Fitting a minibinder to a Microcystis calcium-binding protein

The surface covered by this binder was a patch of strands and neighbouring loops on a calcium-binding protein from Microcystis, where hydrophobic side chains lay among polar groups. The binder was a helical protein of 73 residues.

Target sequence: MADFYGTSGNNTINRIGSNTNDRLFGLNGNDTLTGGNGNDWLQGASGGAGTTAHIDLDVLLGGGGTDYYVLGTGNTSFYMSSGYATLREFDIRYDWVVLANGIDYYSSRIQLQTINISGGSAADTLISLDGNLIGVIEDRNFTTVDRGQLFLNSNQVTQGW

Starting binder: MSELEKELFKKAERNEFDSSMLDIIKKLYKESEDEEEKEVLKLLIEAFEKKKSPNYILAIIEYYKRIVEENEK

Predicted complex (target, then binder):
């Protein structure tokens, strides 16, 4: 297990080919995080919810294994004002979208929407919390899946880091 | 990529989701001959009319950008 931290600027943290369970922290800025193999924690934003001076557009790619695409931790939801996370190659069989504690992902606080313009094209899943878009699952339509297959609250994560 | 498209994407990078951005979107909608582009631009106009969040509008702009880039291939 290893922890990798970005800076307040735009960072790339690329662990492709890694077989370890890694924690990647992009902090502020437009970050690209690639976990590689292993069960990885991908956190593109910082816990400082008041930093809205710039857009925080993060790209998260867990790779192989069971990966945690983190949109919130503890009592802090990320992306509530400026920017969102793009979740690439999300595999619902193994991967999780992690929300802050106390968010009932079966409630109307979470909205799932899709954009499907031409029919038959793969669509994205837009994840909103309290009317604020926080994440986009690329090329997947999960608007009708059991939300318990998609979401965990951060205190429900069982992977030991 | 047109000058109007460049200006739209620049305003999005600057977090400027204002009436000027909506005016650009409406011009692009009127000018576009591509059905997929027009459909997304219509979603953007509706998002402004329904007062959707800046992040929601930004996500649709990023989707529009992908369509524009694919059409240039």
């Amino acid at each position: 297990m290893a922890d990798f931290y970005g800076t307040s600027g735009n960072n790339t943290i690329n662990r492709i080919g890694s077989n370890t369970n890694d924690r990647l922290f992009g902090l502020n800025g437009n970050d690209t995080l690639t976990g590689g193999n292993g069960n990885d924690w991908l956190q593109g934003a910082s816990g400082g919810a008041g930093t809205t001076a710039h857009i925080d557009l993060d790209v998260l790619l867990g790779g192989g294994g069971t990966d945690y695409y983190v949109l919130g931790t503890g009592n802090t939801s990320f992306y509530m004002s400026s920017g969102y996370a793009t979740l690439r190659e999300f595999d619902i069989r193994y991967d999780w979208v992690v929300l802050a504690n106390g968010i009932d992902y079966y409630s109307s606080r979470i909205q799932l929407q899709t954009i499907n313009i031409s029919g038959g094209s793969a669509a994205d899943t837009l994840i909103s919390l309290d009317g604020n878009l926080i994440g986009v699952i690329e090329d997947r339509n999960f608007t009708t899946v059991d939300r318990g297959q998609l979401f965990l609250n951060s205190n429900q994560v069982t992977q030991g880091w | 990529m047109s000058e109007l498209e460049k200006e739209l994407f620049k305003k999005a990078e600057r977090n400027e989701f204002d009436s000027s951005m909506l005016d650009i979107i409406k011009k692009l909608y009127k000018e576009s001959e591509d059905e997929e582009e027009k459909e997304v631009l219509k979603l953007l106009i509706e998002a402004f009319e329904k007062k959707k969040s800046p992040n929601y509008i930004l996500a649709i702009i990023e989707y529009y950008k992908r369509i524009v880039e694919e059409n240039e291939k």

All structures and binding effects described here were computed, and none was measured. Each round made one or more replacements in the baseline, the best design up to that point. At the start, the binder's fourth helix supplied most of the contacts.

The first round tried N15A/E16L/Y56W. In a binder loop, Asn15 grazed the target's Ile55 and Ser82, and Glu16 had no steady partner, while Tyr56 on helix 4 rested on target Leu126. The variant was predicted to bind more weakly. It had no reliable pose, so the contacts offered no explanation.

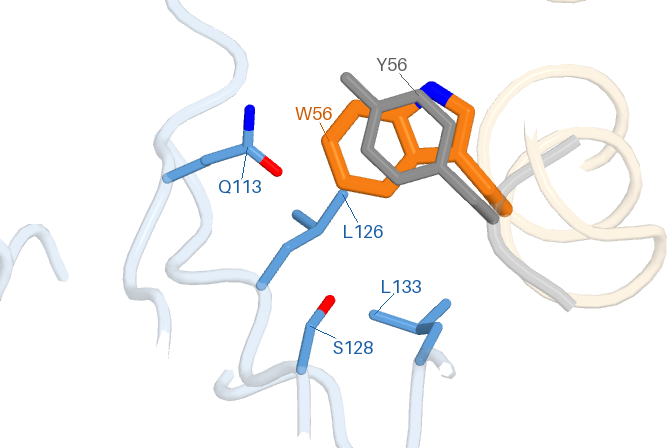
Y56W beside target Gln113, Leu126, Ser128 and Leu133, with the old side chain gray, the new one orange and target residues blue. Here and below, any dashes link polar atoms that lie close in one sampled model; the discussion ignores those that don't recur across predictions.

Round two combined N15A/Y56W/I60F, the last replacing a helix 4 isoleucine that lay against target Ile115. This design came out ahead in the prediction and became the baseline. In a shifted pose, Ala15 met target Ile55, and Phe60 reached target Ile115 and Ile117. Trp56 spread over the target's Gln113, Leu126 and Leu133 and hydrogen-bonded to its Gly131 backbone. Binder Ser53 and Tyr63 gained hydrogen bonds to target Asn132 and the Asn116 backbone, respectively. Larger rings plausibly covered the hydrophobic surface better, though no replacement could be credited alone. The contrast with round one could have reflected dropping E16L, adding I60F, or both.

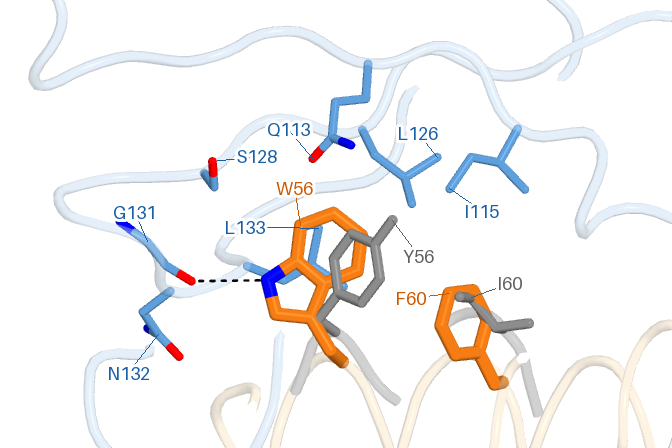
Y56W and I60F with target Gln113, Ile115, Leu126, Gly131 and Leu133.

Next came Y63H on helix 4, where the tyrosine touched target Asn116 and Ile117 and bonded to the Asn116 backbone. Predicted binding was about unchanged, and the baseline stayed. Histidine bonded instead to the backbone of target Ile117 and Ser118, apparently trading one grip on this loop for another.

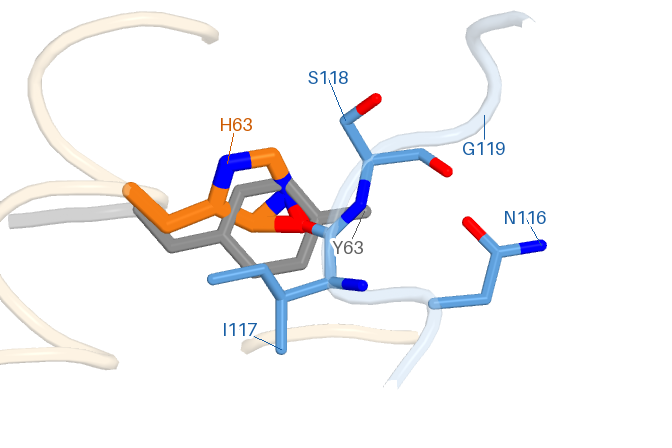
Y63H with target Asn116, Ile117, Ser118 and Gly119.

E13D shortened a helix 1 glutamate that only brushed target Ile55. It came out level in the prediction and was not kept. Aspartate preserved the charge and skimmed target His54 and Ile55, so probably little was at stake.

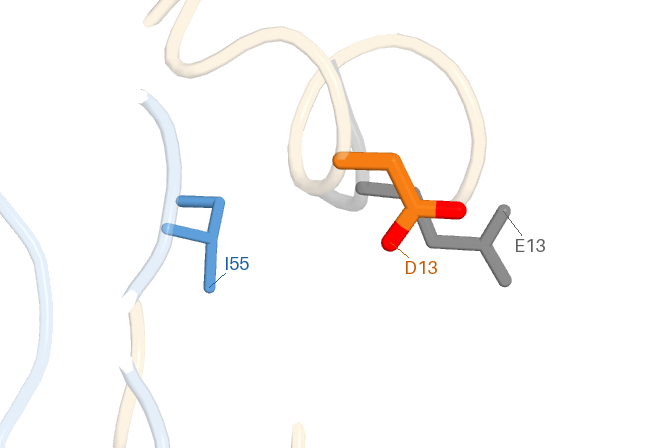
E13D with target Ile55.

Next door, A12G removed a methyl group that also just reached target Ile55. The prediction again showed no real difference, leaving the baseline in place. Glycine kept the faint contact, suggesting that the methyl contributed little.

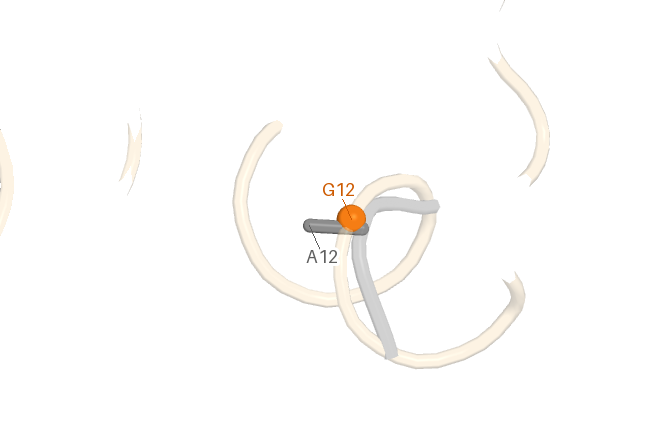
A12G, with no target residue close enough to be drawn.

Round six tried N55K on helix 4. The binder's Asn55 hydrogen-bonded to the backbone of target Tyr79, Gly83 and Leu133, and also nestled against target Ser82. The variant was predicted to bind far more weakly, and no dependable pose emerged. A short amide can both donate and accept hydrogen bonds, and a long, charged lysine probably could not fit the same network.

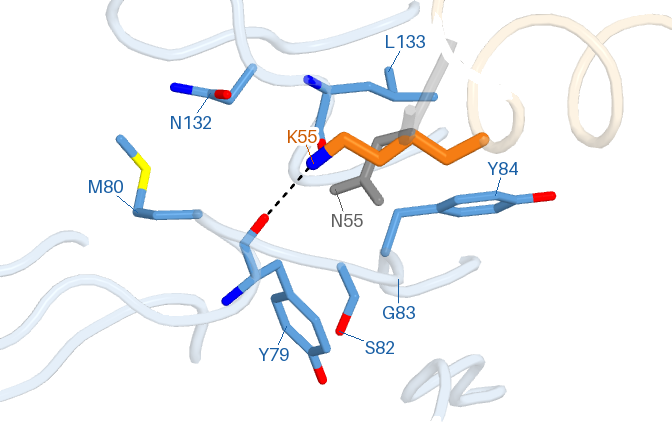
N55K with target Tyr79, Ser82, Gly83 and Leu133.

Y63V returned to the tyrosine lying against target Asn116 and Ile117. It came out behind in the prediction. Valine kept only the Ile117 contact, and binder Leu58 lost touch with target Tyr84. The lost hydrogen bond, the shorter reach and valine's modest liking for helices might each have contributed.

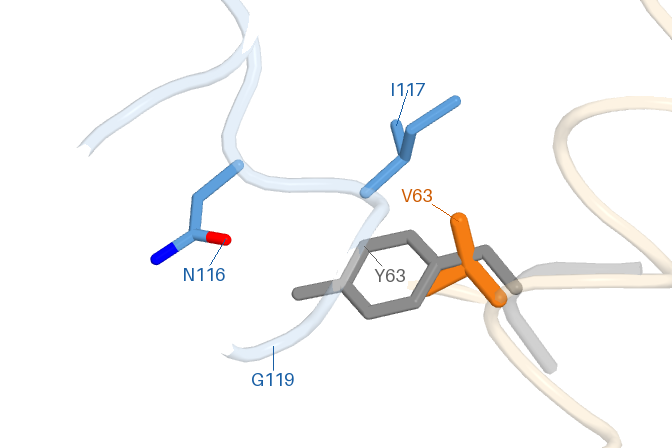
Y63V with target Asn116, Ile117 and Gly119.

Round eight made E13Q/E62L/R66L. Binder Glu13 grazed target Ile55, while on helix 4 Glu62 leaned on target Leu57 and Arg66 skimmed the target loop from Ile117 to Gly119. Binding was predicted to be much weaker. With three charges removed together and no trustworthy pose, the cause remained open.

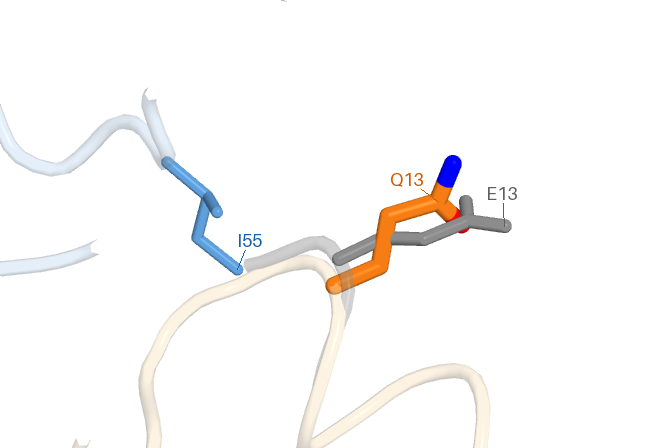
E13Q with target Ile55.

E62P changed only the glutamate resting on target Leu57. This design fell behind in the prediction. Proline made no steady contact, and although binder Trp56 gained target Ser128, binder Leu58 lost the target's Ile55, Leu57 and Tyr84. Proline lacks the backbone NH that a helix needs, so it probably distorted this stretch.

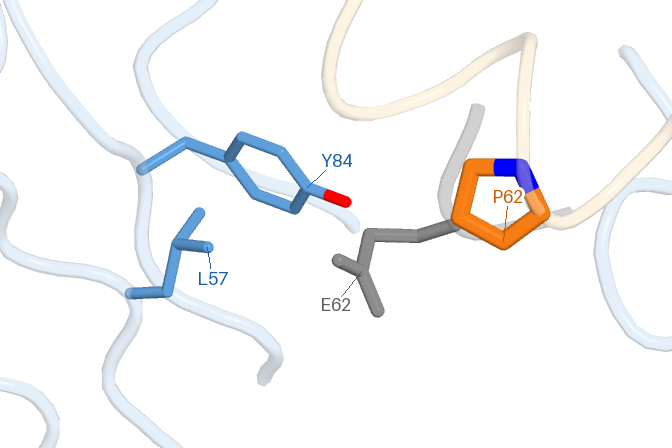
E62P with target Leu57 and Tyr84.

E62M then replaced the same glutamate beside target Leu57. It was predicted to bind more tightly and was carried forward. Methionine touched that same leucine, so the likely gain was in the quality of the contact: a flexible, nonpolar chain suits a leucine better than a carboxylate does. Leucine at this position had been tried only alongside other replacements, which prevented a fair comparison.

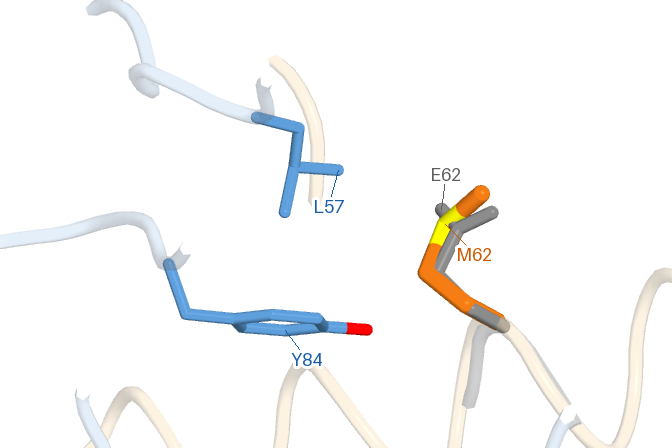
E62M with target Leu57 and Tyr84.

Round eleven brought A12E/A59V/F60L. Binder Ala12 brushed target Ile55, while on helix 4 Ala59 sat against target Tyr84 and Phe60 against target Ile117. The combination came out far behind in the prediction and gave no reliable pose. Added charge, crowding by valine and loss of the ring were all possible causes that could not be separated.

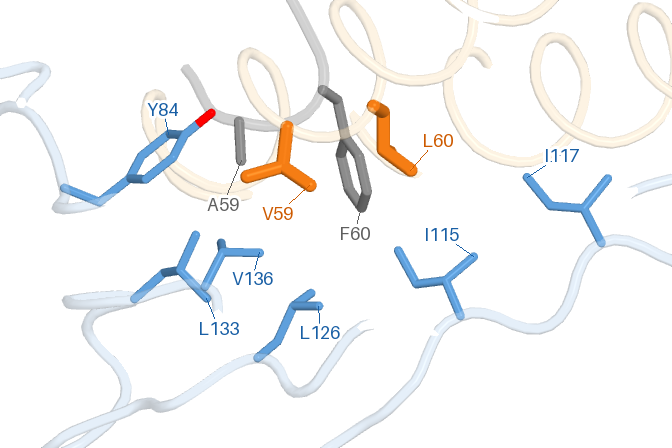
A59V and F60L with target Tyr84, Ile115, Ile117, Leu126 and Leu133.

A15S added a hydroxyl to the binder's loop alanine, which by then lightly touched target Ala53, Ile55 and Ser82. The variant was predicted to bind more weakly. Serine made the same faint contacts, so these did not explain the loss, though an unpaired hydroxyl might have been unwelcome there.

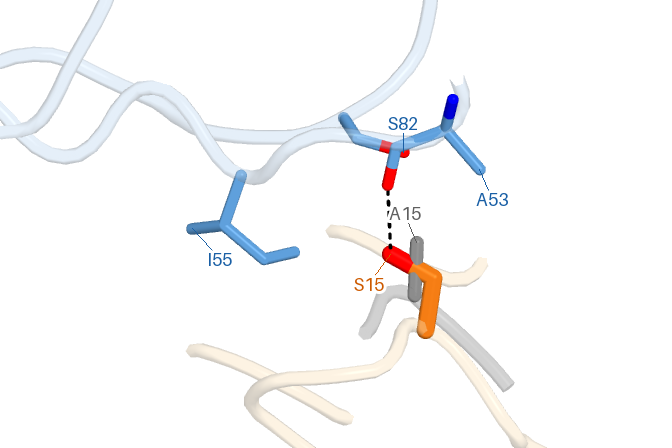
A15S with target Ala53, Ile55 and Ser82.

A15L/A59V/Y63F changed that same alanine, the alanine against target Tyr84, and the tyrosine bonded to the target's Asn116 backbone. The prediction put it far behind the baseline. The pose shifted, with Leu15 on target Ile55, Val59 on target Tyr84 and Leu133, and Phe63 on target Ile115, Asp124 and Leu126. Despite some new contacts elsewhere, binder Ser53 lost target Asn132 and binder Trp56 lost target Gln113. Extra bulk may have unseated the helix. A59V had now appeared in two large predicted losses, but never alone.

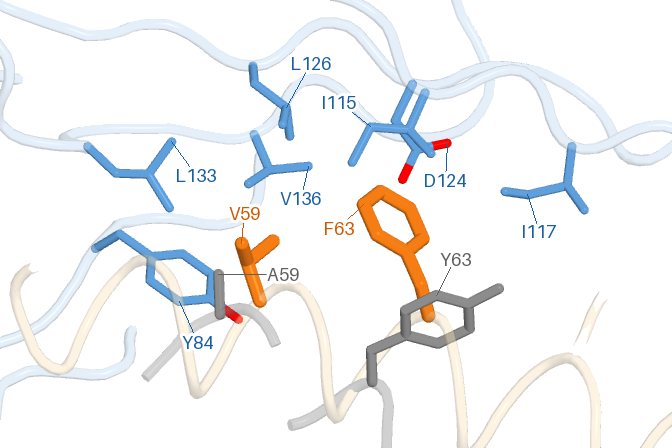
A59V and Y63F with target Tyr84, Ile115, Asp124, Leu126 and Leu133.

Round fourteen tried I25A on helix 2, where the isoleucine had no steady target contact. The design was predicted to bind more tightly and became the baseline. Alanine made no steady contact either, but binder Val40 now met target Ile117, and binder Tyr63 lay on target Ile115 and hydrogen-bonded to target Asp124. The effect was presumably indirect, perhaps through the way the binder's helices settled together.

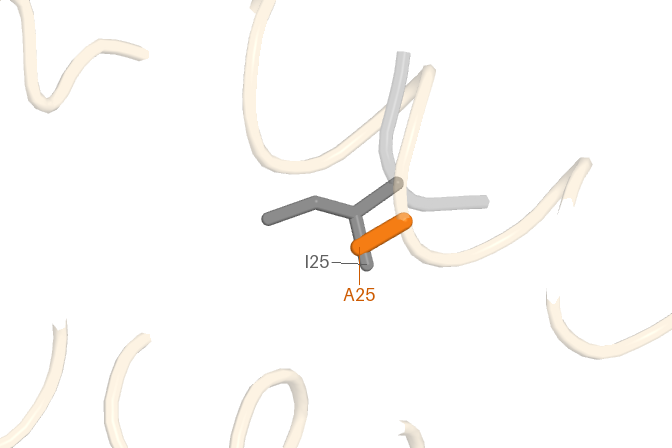
I25A, with no target residue near enough to be drawn.

L43P replaced a helix 3 leucine that had touched target Ile117 at the start but no longer had a steady partner. It came out well behind in the prediction. Proline gained no contact, and those just acquired by binder Val40 and Tyr63 disappeared. A disrupted supporting helix was the likely reason.

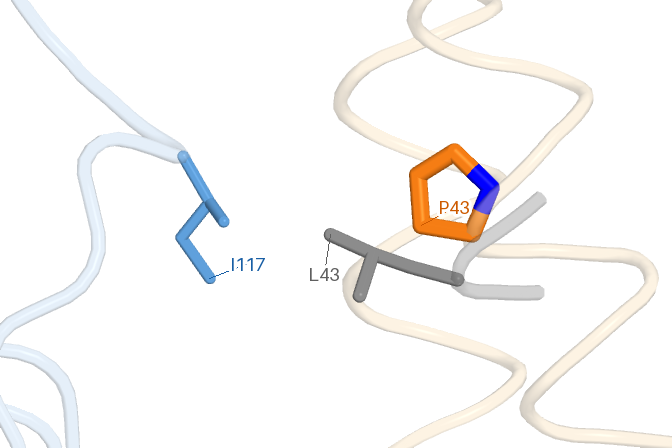
L43P with target Ile117.

Y63H was then made in the current baseline, where the tyrosine lay on target Ile115 and bonded to target Asp124. This time it was predicted to bind far more weakly. Histidine bonded to the backbone of target Asn116 and Ile117. Binder Phe60 and Arg66 picked up contacts on that loop, while binder Val40 lost its own. The replacement had been neutral in round three, which suggested that tyrosine mattered more once its hydroxyl had found Asp124.

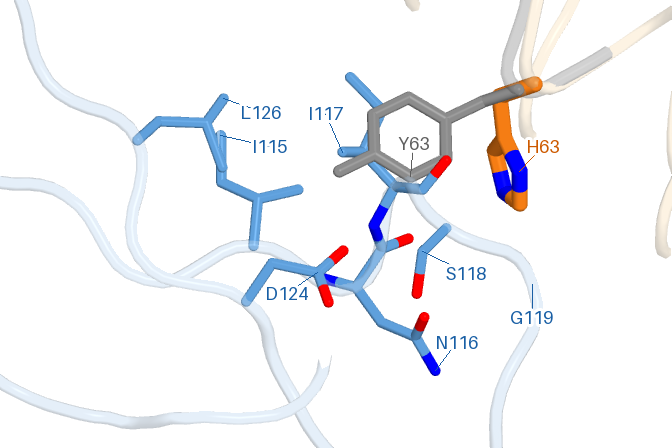
Y63H with target Ile115, Asn116, Ile117, Ser118 and Asp124.

N55E replaced the binder asparagine that bonded to the backbone of target Tyr79, Gly83 and Leu133. The variant came out far behind in the prediction, without a dependable pose. Glutamate is longer, and its carboxylate cannot donate hydrogen bonds. With both charges faring badly, the site seemed to need a compact, neutral amide.

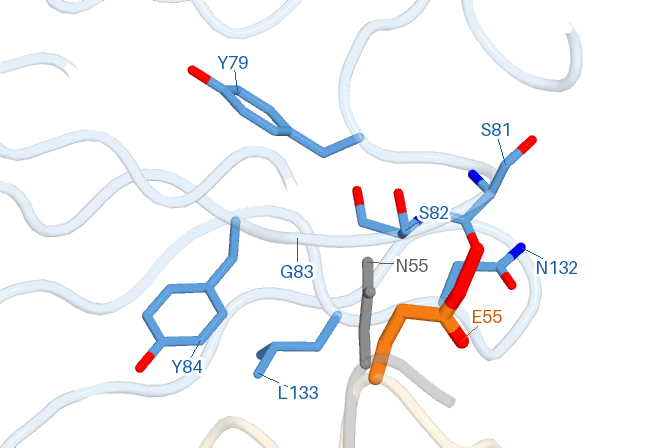
N55E with target Tyr79, Ser82, Gly83 and Leu133.

The best design overall came from round fourteen and carried N15A/I25A/Y56W/I60F/E62M. It was predicted to bind far more tightly than the start, with a confidently modelled interface.

Final binder: MSELEKELFKKAERAEFDSSMLDIAKKLYKESEDEEEKEVLKLLIEAFEKKKSPNWILAFIMYYKRIVEENEK

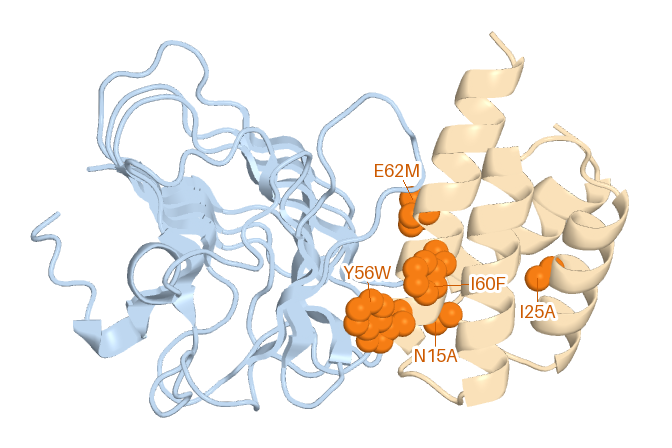
The final complex, with the target pale blue, the binder pale orange and side chains that differ from the start as orange spheres.

For this target, the predictions favored an interface carried by the binder's helix 4, with Asn55 bonded to the target backbone at Tyr79, Gly83 and Leu133. Around it they favored nonpolar cover: binder Trp56 over target Leu126 and Leu133, Phe60 on target Ile115, Leu58 and a small Ala59 against target Tyr84, and Met62 on target Leu57. Of these, only methionine was tested alone.

Polar support came from binder Tyr63 with target Asp124, Ser53 with target Asn132, and an Arg66 salt bridge to target Glu138, while binder Val40 covered target Ile117. The predictions also preferred alanine at binder positions 15 and 25. They argued against charge at binder position 55, serine at 15, proline in helices 3 and 4, and giving up the tyrosine at 63 once it was paired with the target's aspartate.